# Designing a minibinder for a Streptomyces SLOG family protein

The target is a SLOG family protein from Streptomyces, possibly just one domain of it. Its binding site spans strand residues, including V36 and H60 to A63, neighboring loops, and a helical patch bearing E82, D85 and L86.

Target sequence: MKILVTGSRDWEDAATVERAIFHALYETKTAHRESVLIHGACPTGADAQAARYATAMGMHVLAVPAQWDRWGKSAGYIRNGEMIDLDPDVCLAFIRSRSRGASMTADLAEKAGIETRRVLA

Starting minibinder, 64 residues: MRILVLKSIEGNIYFFDGKEFKKINEEELEELKKKEKKVRIIYVDTDNKSEEDIADLLKLFRKP

Modelled complex:
Amino acid sequence: MKILVTGSRDWEDAATVERAIFHALYETKTAHRESVLIHGACPTGADAQAARYATAMGMHVLAVPAQWDRWGKSAGYIRNGEMIDLDPDVCLAFIRSRSRGASMTADLAEKAGIETRRVLA
Amino acid sequence: MRILVLKSIEGNIYFFDGKEFKKINEEELEELKKKEKKVRIIYVDTDNKSEEDIADLLKLFRKP
Repeated sequence: MKILVTGSRDWEDAATVERAIFHALYETKTAHRESVLIHGACPTGADAQAARYATAMGMHVLAVPAQWDRWGKSAGYIRNGEMIDLDPDVCLAFIRSRSRGASMTADLAEKAGIETRRVLA
Repeated sequence: MRILVLKSIEGNIYFFDGKEFKKINEEELEELKKKEKKVRIIYVDTDNKSEEDIADLLKLFRKP
């Protein structure tokens, strides 16, 4: 199972991130070792929390950093499109009210036909 | 058939051709791009993963 996590850099509630990932795997009866967590390589917030959980539980982790040197201000948008192109089975978006980046990624996933779950704070 | 290539921030290049995991160099990547209709290169941070872990991970992106 391929799980995309996107979220606010200031997301604080790690337990909510962990429960959402566990629930997605539980629903599909997927072992953690047979799954991959895809995230945008943010060092804080939902990305970091999801990556820590995934590592601790034995999931594969695929970090997709933005290439700022190559794409400049477009790097974040391009990186988010690359994650969508990996065709995740579900997108879990952890959005504080001020985050446009996480909202944008969730919108792209939804438009691509990916099951998208938004958790708002 | 689409080929997914992972290019790490350290410069390592990995892909799964449907049967086996391969680690290649830039010259081999250019040859792969000439041989295959669709090669998608994704820039990744492999975070000190073993090559076995990367190979297992790539199998999850296997599609006809």

The binder meets this site mainly with its fourth strand, its second helix and the loop between them. All structures and binding effects here come from computation, not experiment. Each candidate adds substitutions to the reference, the best design so far, and is compared with it.

## R40->L, L57->Y and K63->R

What happens when the binder trades one arginine for another and adds a helix tyrosine? Predicted binding is reduced. L40 cannot keep the arginine's hydrogen bond to the backbone of target D85, and Y57 lets go of target V36. A new salt bridge from R63 to target D87 apparently does not compensate.

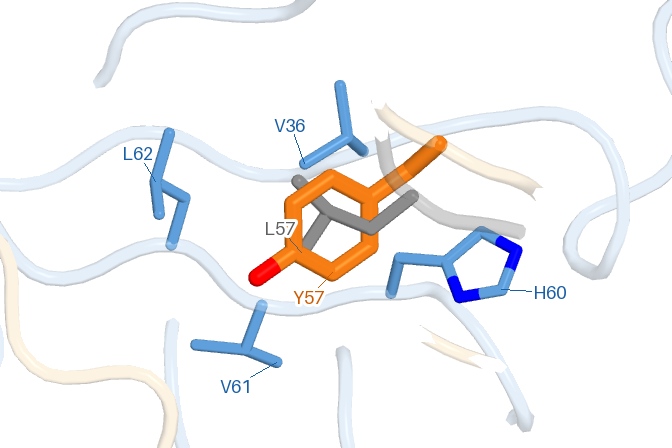
L57->Y beside target V36, H60, V61 and L62, with the old side chain gray, the new orange and the target's residues blue. These views use one predicted model apiece and draw its polar contacts as dashes; the text counts only contacts that most of the models share.

## L6->M and R40->E

How do a strand methionine and a charge reversal fare? The pair reduces predicted binding. M6 settles against target L62, but E40 loses the hydrogen bond and most of the contact with target D85. Placing one acid beside another is the likely cost.

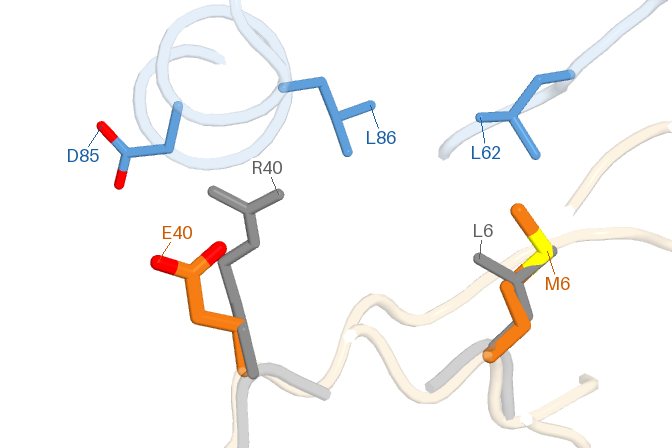
R40->E and L6->M with target L62, D85 and L86.

## I42->K, D45->N and L57->N

Can the interface take a more polar surface? Predicted binding is sharply reduced, and the binder finds no reliable placement. I42 had rested on target V64, E82 and L86, and L57 on target V36, H60 and L62. Removing both hydrophobic side chains plausibly matters, though D45->N may contribute.

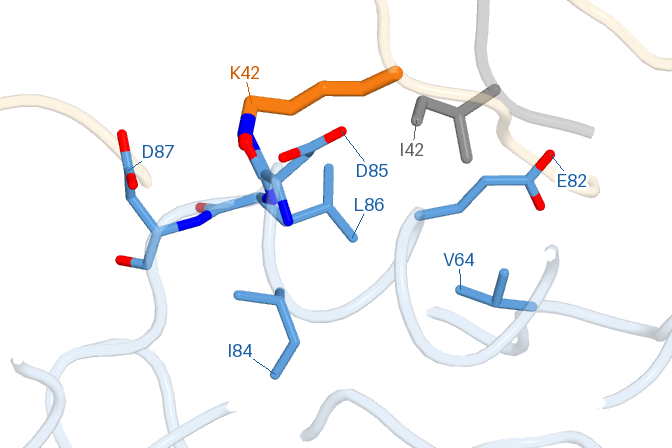
I42->K near target V64, E82, D85 and L86.

## L57->S and L60->H

What if both these helix leucines turn polar? The candidate has reduced predicted binding. The binder's new histidine hydrogen-bonds to the backbone of target E34, but little S57 reaches only target H60, leaving V36 and L62. The lost packing seems to outweigh the new bond.

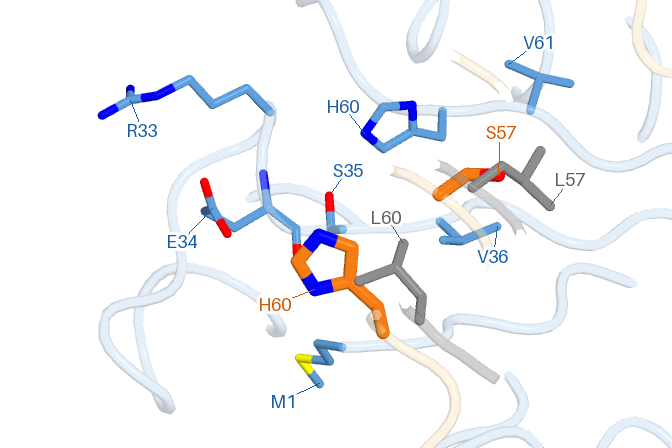
L60->H and L57->S near target E34, S35, V36 and H60.

## I42->V and K59->R

Do two conservative substitutions register? Predicted binding is essentially unchanged, so the reference stays. Valine, one carbon shorter, still covers target V64, E82 and L86. Binder position 59 makes no lasting contact with either side chain.

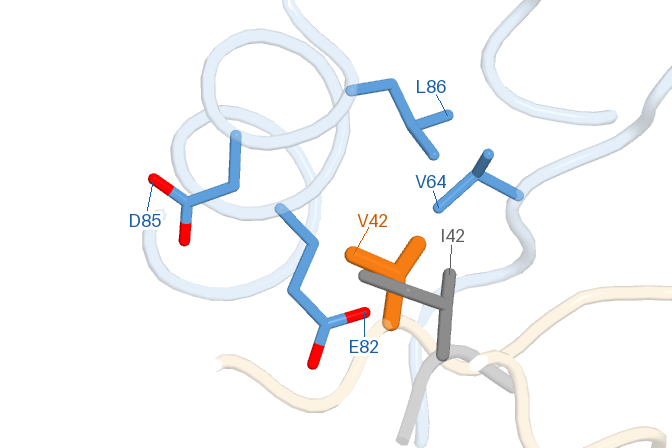
I42->V against target V64, E82, D85 and L86.

## V44->A, K49->R and L60->F

What about trimming the strand while enlarging loop and helix residues? These leave predicted binding about unchanged. F60 covers the same stretch as leucine, target E34 to V36 plus H60. A44 only grazes target L62, and R49 drops the hydrogen bond to the backbone of target V61, with no evident net cost.

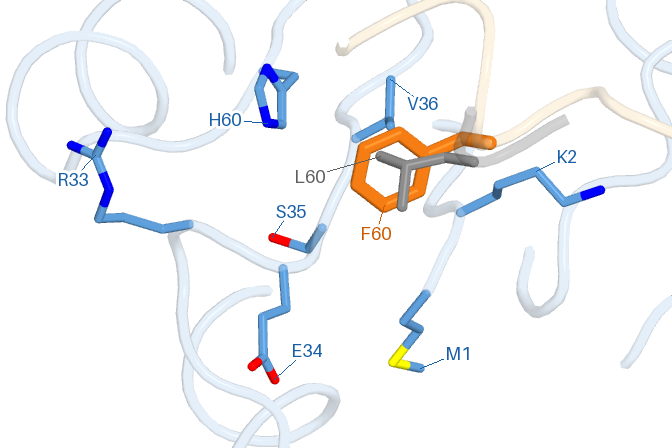
L60->F beside target E34, S35, V36 and H60.

## R40->F, L57->F and F61->H

How do new rings at these positions fare? Predicted binding is greatly reduced, with no dependable docking arrangement. The binder gives up the arginine at target D85 and puts a polar ring where F61 lay against hydrophobic target V36, I38, L62 and L86. Either could hurt, as could the bulkier F57.

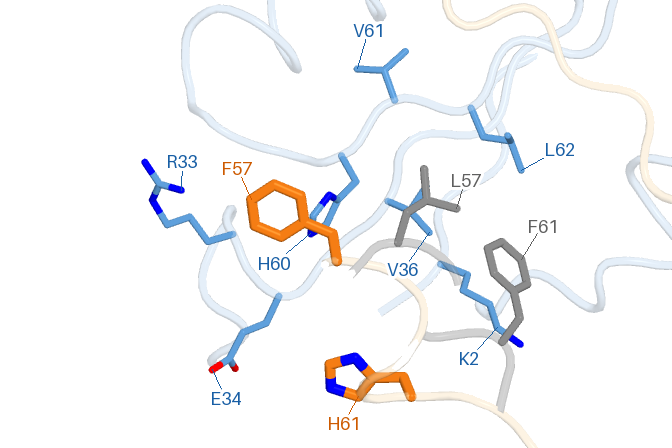
L57->F and F61->H, laid onto the earlier design's pose, near target K2, V36, H60 and L62.

## Y43->H and F61->L

What do smaller side chains on the strand and helix do? Predicted binding is improved, and this candidate becomes the reference. Tyrosine leaned on target P65 and Q67, whereas H43 hydrogen-bonds to target Q67 and E82, as suits a ring that can both donate and accept. L61 keeps the hydrophobic contacts except target I38 and adds a backbone hydrogen bond to target K2. Either substitution, or both, may be responsible.

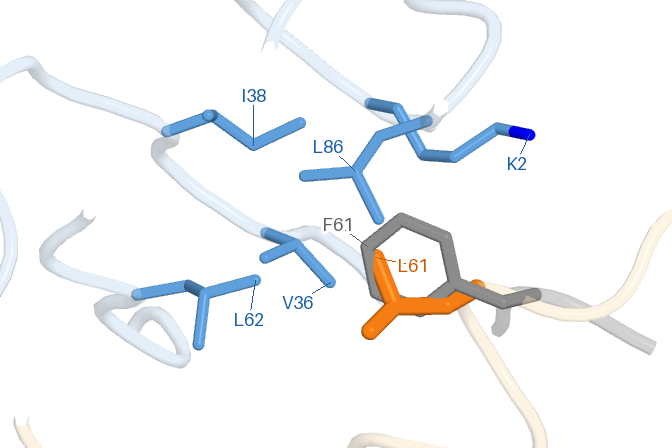
F61->L among target K2, V36, I38, L62 and L86.

## D56->N, L57->A and L61->M

Does the helix accept an amide, an alanine and a methionine? Together they reduce predicted binding. M61 reaches target I38 but loses the bond to target K2, while A57 is too short for target V36 and L62. N56, like the aspartate, merely brushes target H60.

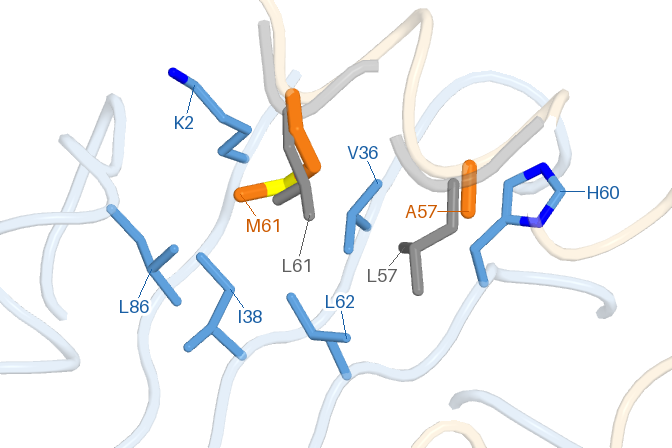
L61->M and L57->A with target K2, V36, H60, L62 and L86.

## H43->L and K49->I

Can hydrophobic side chains replace these hydrogen bonders? Predicted binding is strongly reduced. L43 rests on target P65 and Q67 but loses the histidine's bonds to Q67 and E82, and I49 hardly meets target V61. Since R49 also lost the V61 bond in a neutral candidate, the histidine is the likelier loss.

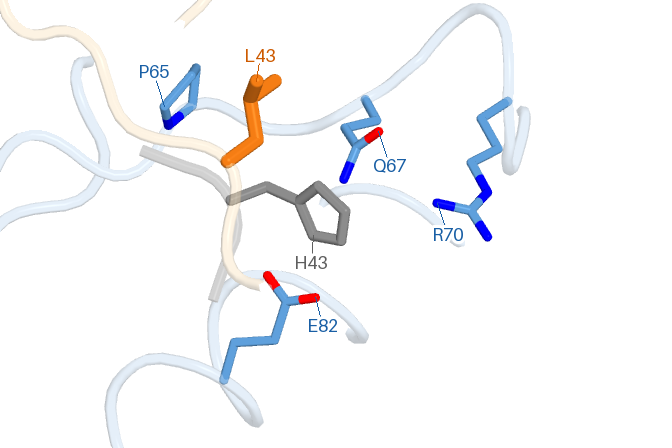
H43->L near target P65, Q67, R70 and E82.

## D45->N, K49->W and L60->F

What follows from a neutral residue at 45 and two aromatics? The result is much reduced predicted binding. N45 keeps its backbone bond to target A63 but leaves P65, and W49 lies on target V61 without hydrogen bonding. F60 preserves the leucine's contacts and was tolerated earlier, pointing toward the loop substitutions, although these modest contact changes hardly explain so large a drop.

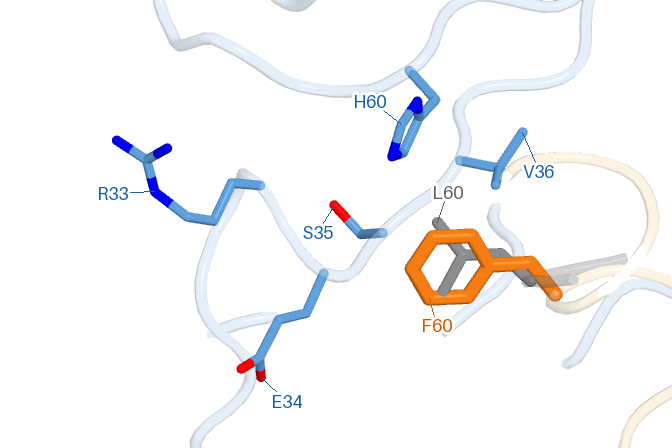
L60->F near target E34, S35, V36 and H60.

## R40->K, V44->Y and L57->S

How does a larger strand residue combine with a smaller helix one? Predicted binding is steeply reduced. K40 keeps the salt bridge that R40 now makes with target D85, and Y44 still meets target L62. However, S57 and binder L61 both lose L62, suggesting poorer packing beneath the helix.

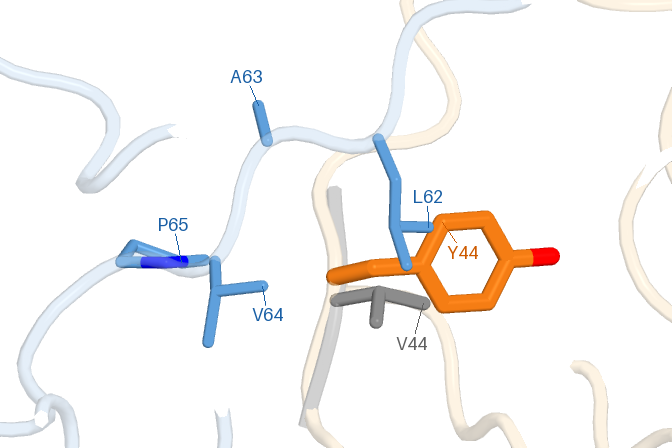
V44->Y beside target L62, A63, V64 and P65.

## T46->I, D53->E and L57->I

What do two isoleucines and a longer acid bring? They improve predicted binding and carry forward as the new reference. Glutamate's extra carbon lets E53 hydrogen-bond to and rest against target H60, which aspartate scarcely reached. I57 holds target H60 and L62 while releasing V36, and loop residue I46 just skims L62. The new bond is a plausible contributor, but is not tested alone.

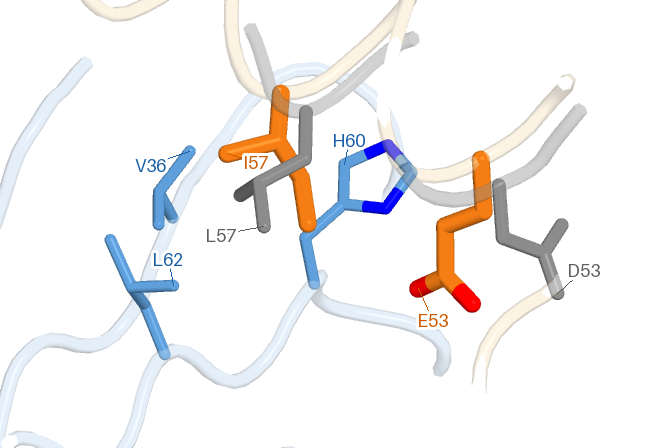
L57->I and D53->E with target V36, H60 and L62.

## E53->N, L60->D and L61->S

Can short polar residues serve along the helix? Predicted binding is heavily reduced, and the binder shifts position. N53 loses the bond to target H60, and D60 ends up near the like-charged target D87. S61 hydrogen-bonds to target D89 but abandons K2, L62 and L86. The leucines probably helped seat the helix.

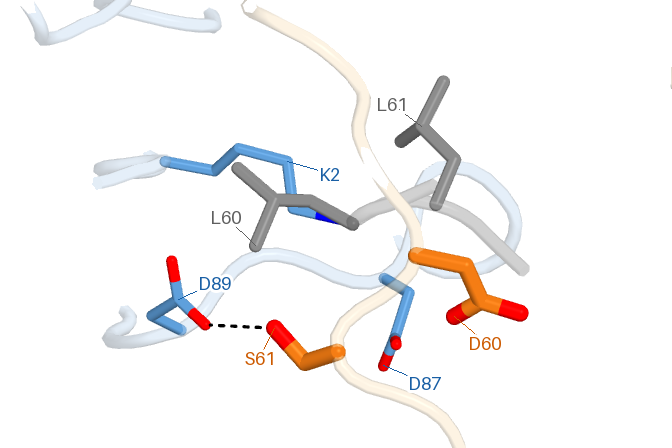
L60->D and L61->S near target K2, D87 and D89, with the old binder laid onto the new pose.

## K49->Y and D56->E

What comes of a loop tyrosine and a longer acid at 56? Predicted binding is effectively unchanged, and neither is kept. Y49 takes over the lysine's hydrogen bond to the backbone of target V61, while E56 remains at the fringe of target H60.

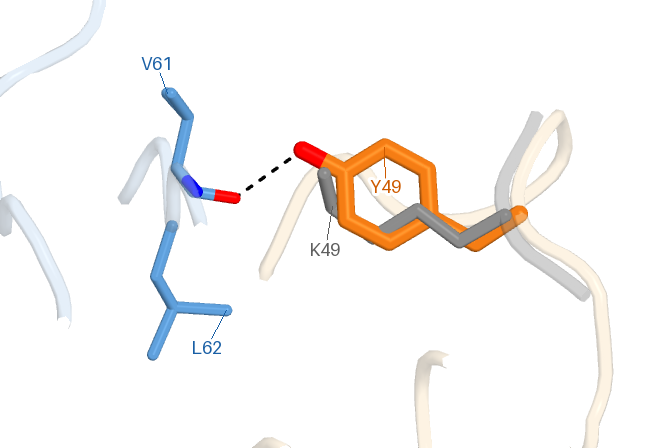
K49->Y beside target V61 and L62.

## M1->H, K49->Y and K63->L

And the same tyrosine with substitutions near both ends of the binder? This time predicted binding is improved, making this the reference. Y49 both hydrogen-bonds to and lies against target V61. L63 gains a backbone bond to target K2, perhaps helped by removing a positive charge near that lysine. H1 has no stable contact, though binder R2 now forms a salt bridge with target D85. Given the tyrosine's earlier neutral showing, its companions may matter.

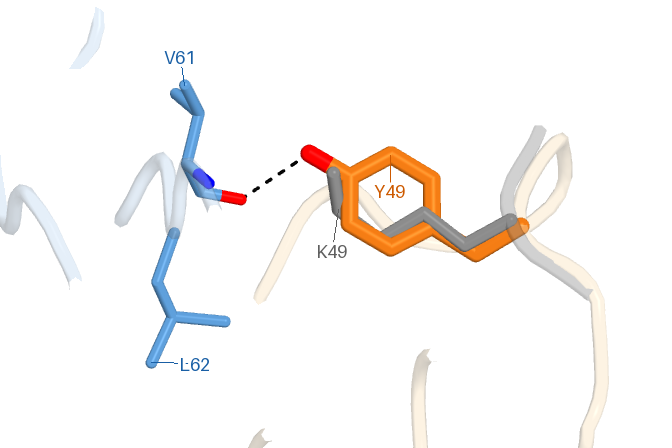
K49->Y next to target V61 and L62.

## R2->M and E53->F

What happens when two charged contacts turn hydrophobic? Predicted binding stays about unchanged, so the reference stands. M2 loses the salt bridge to target D85, and F53 rests on target H60 without a hydrogen bond. Binder D56 and L60 also close in on that histidine, so packing may substitute for the polar contacts.

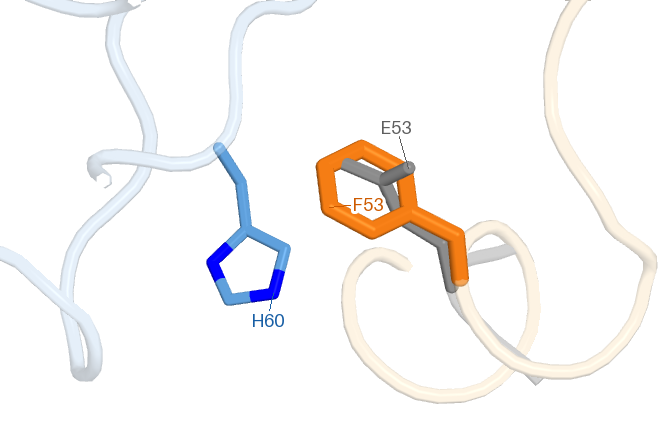
E53->F against target H60.

## What the target wants

The best design carries M1->H, Y43->H, T46->I, K49->Y, D53->E, L57->I, F61->L and K63->L, and its predicted binding is greatly improved over the start.

Final sequence: HRILVLKSIEGNIYFFDGKEFKKINEEELEELKKKEKKVRIIHVDIDNYSEEEIADILKLLRLP

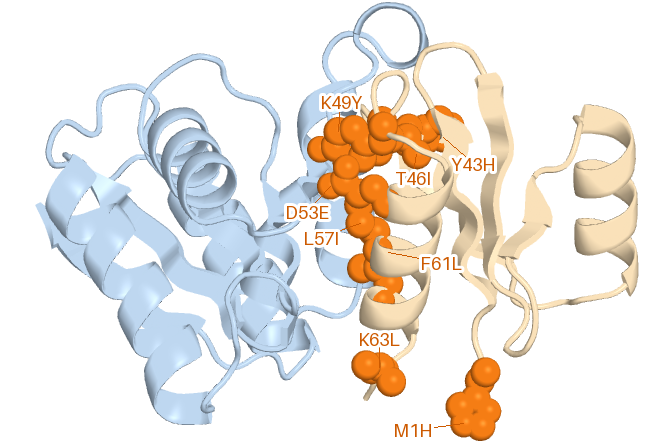
The final complex, with the target pale blue, the binder pale orange and side chains that differ from the start as orange spheres.

Along the binder's strand, the predictions favor a positive side chain at 40 facing target D85, isoleucine or valine at 42 over target L86, and histidine at 43 bonding to target Q67 and E82. In the loop, they favor keeping D45, whose backbone pairs with target A63, and tyrosine at 49 against target V61.

On the helix, they favor isoleucine or leucine at 57 and leucine at 61, both covering target L62, with leucine or possibly phenylalanine at 60 by target V36. Position 53 should reach target H60, with glutamate or phenylalanine.

The patterns to avoid, all seen in combination with other substitutions, are an acidic or hydrophobic residue at 40, small, polar or aromatic residues at 57, and polar residues in place of the hydrophobic ones at 42, 60 and 61.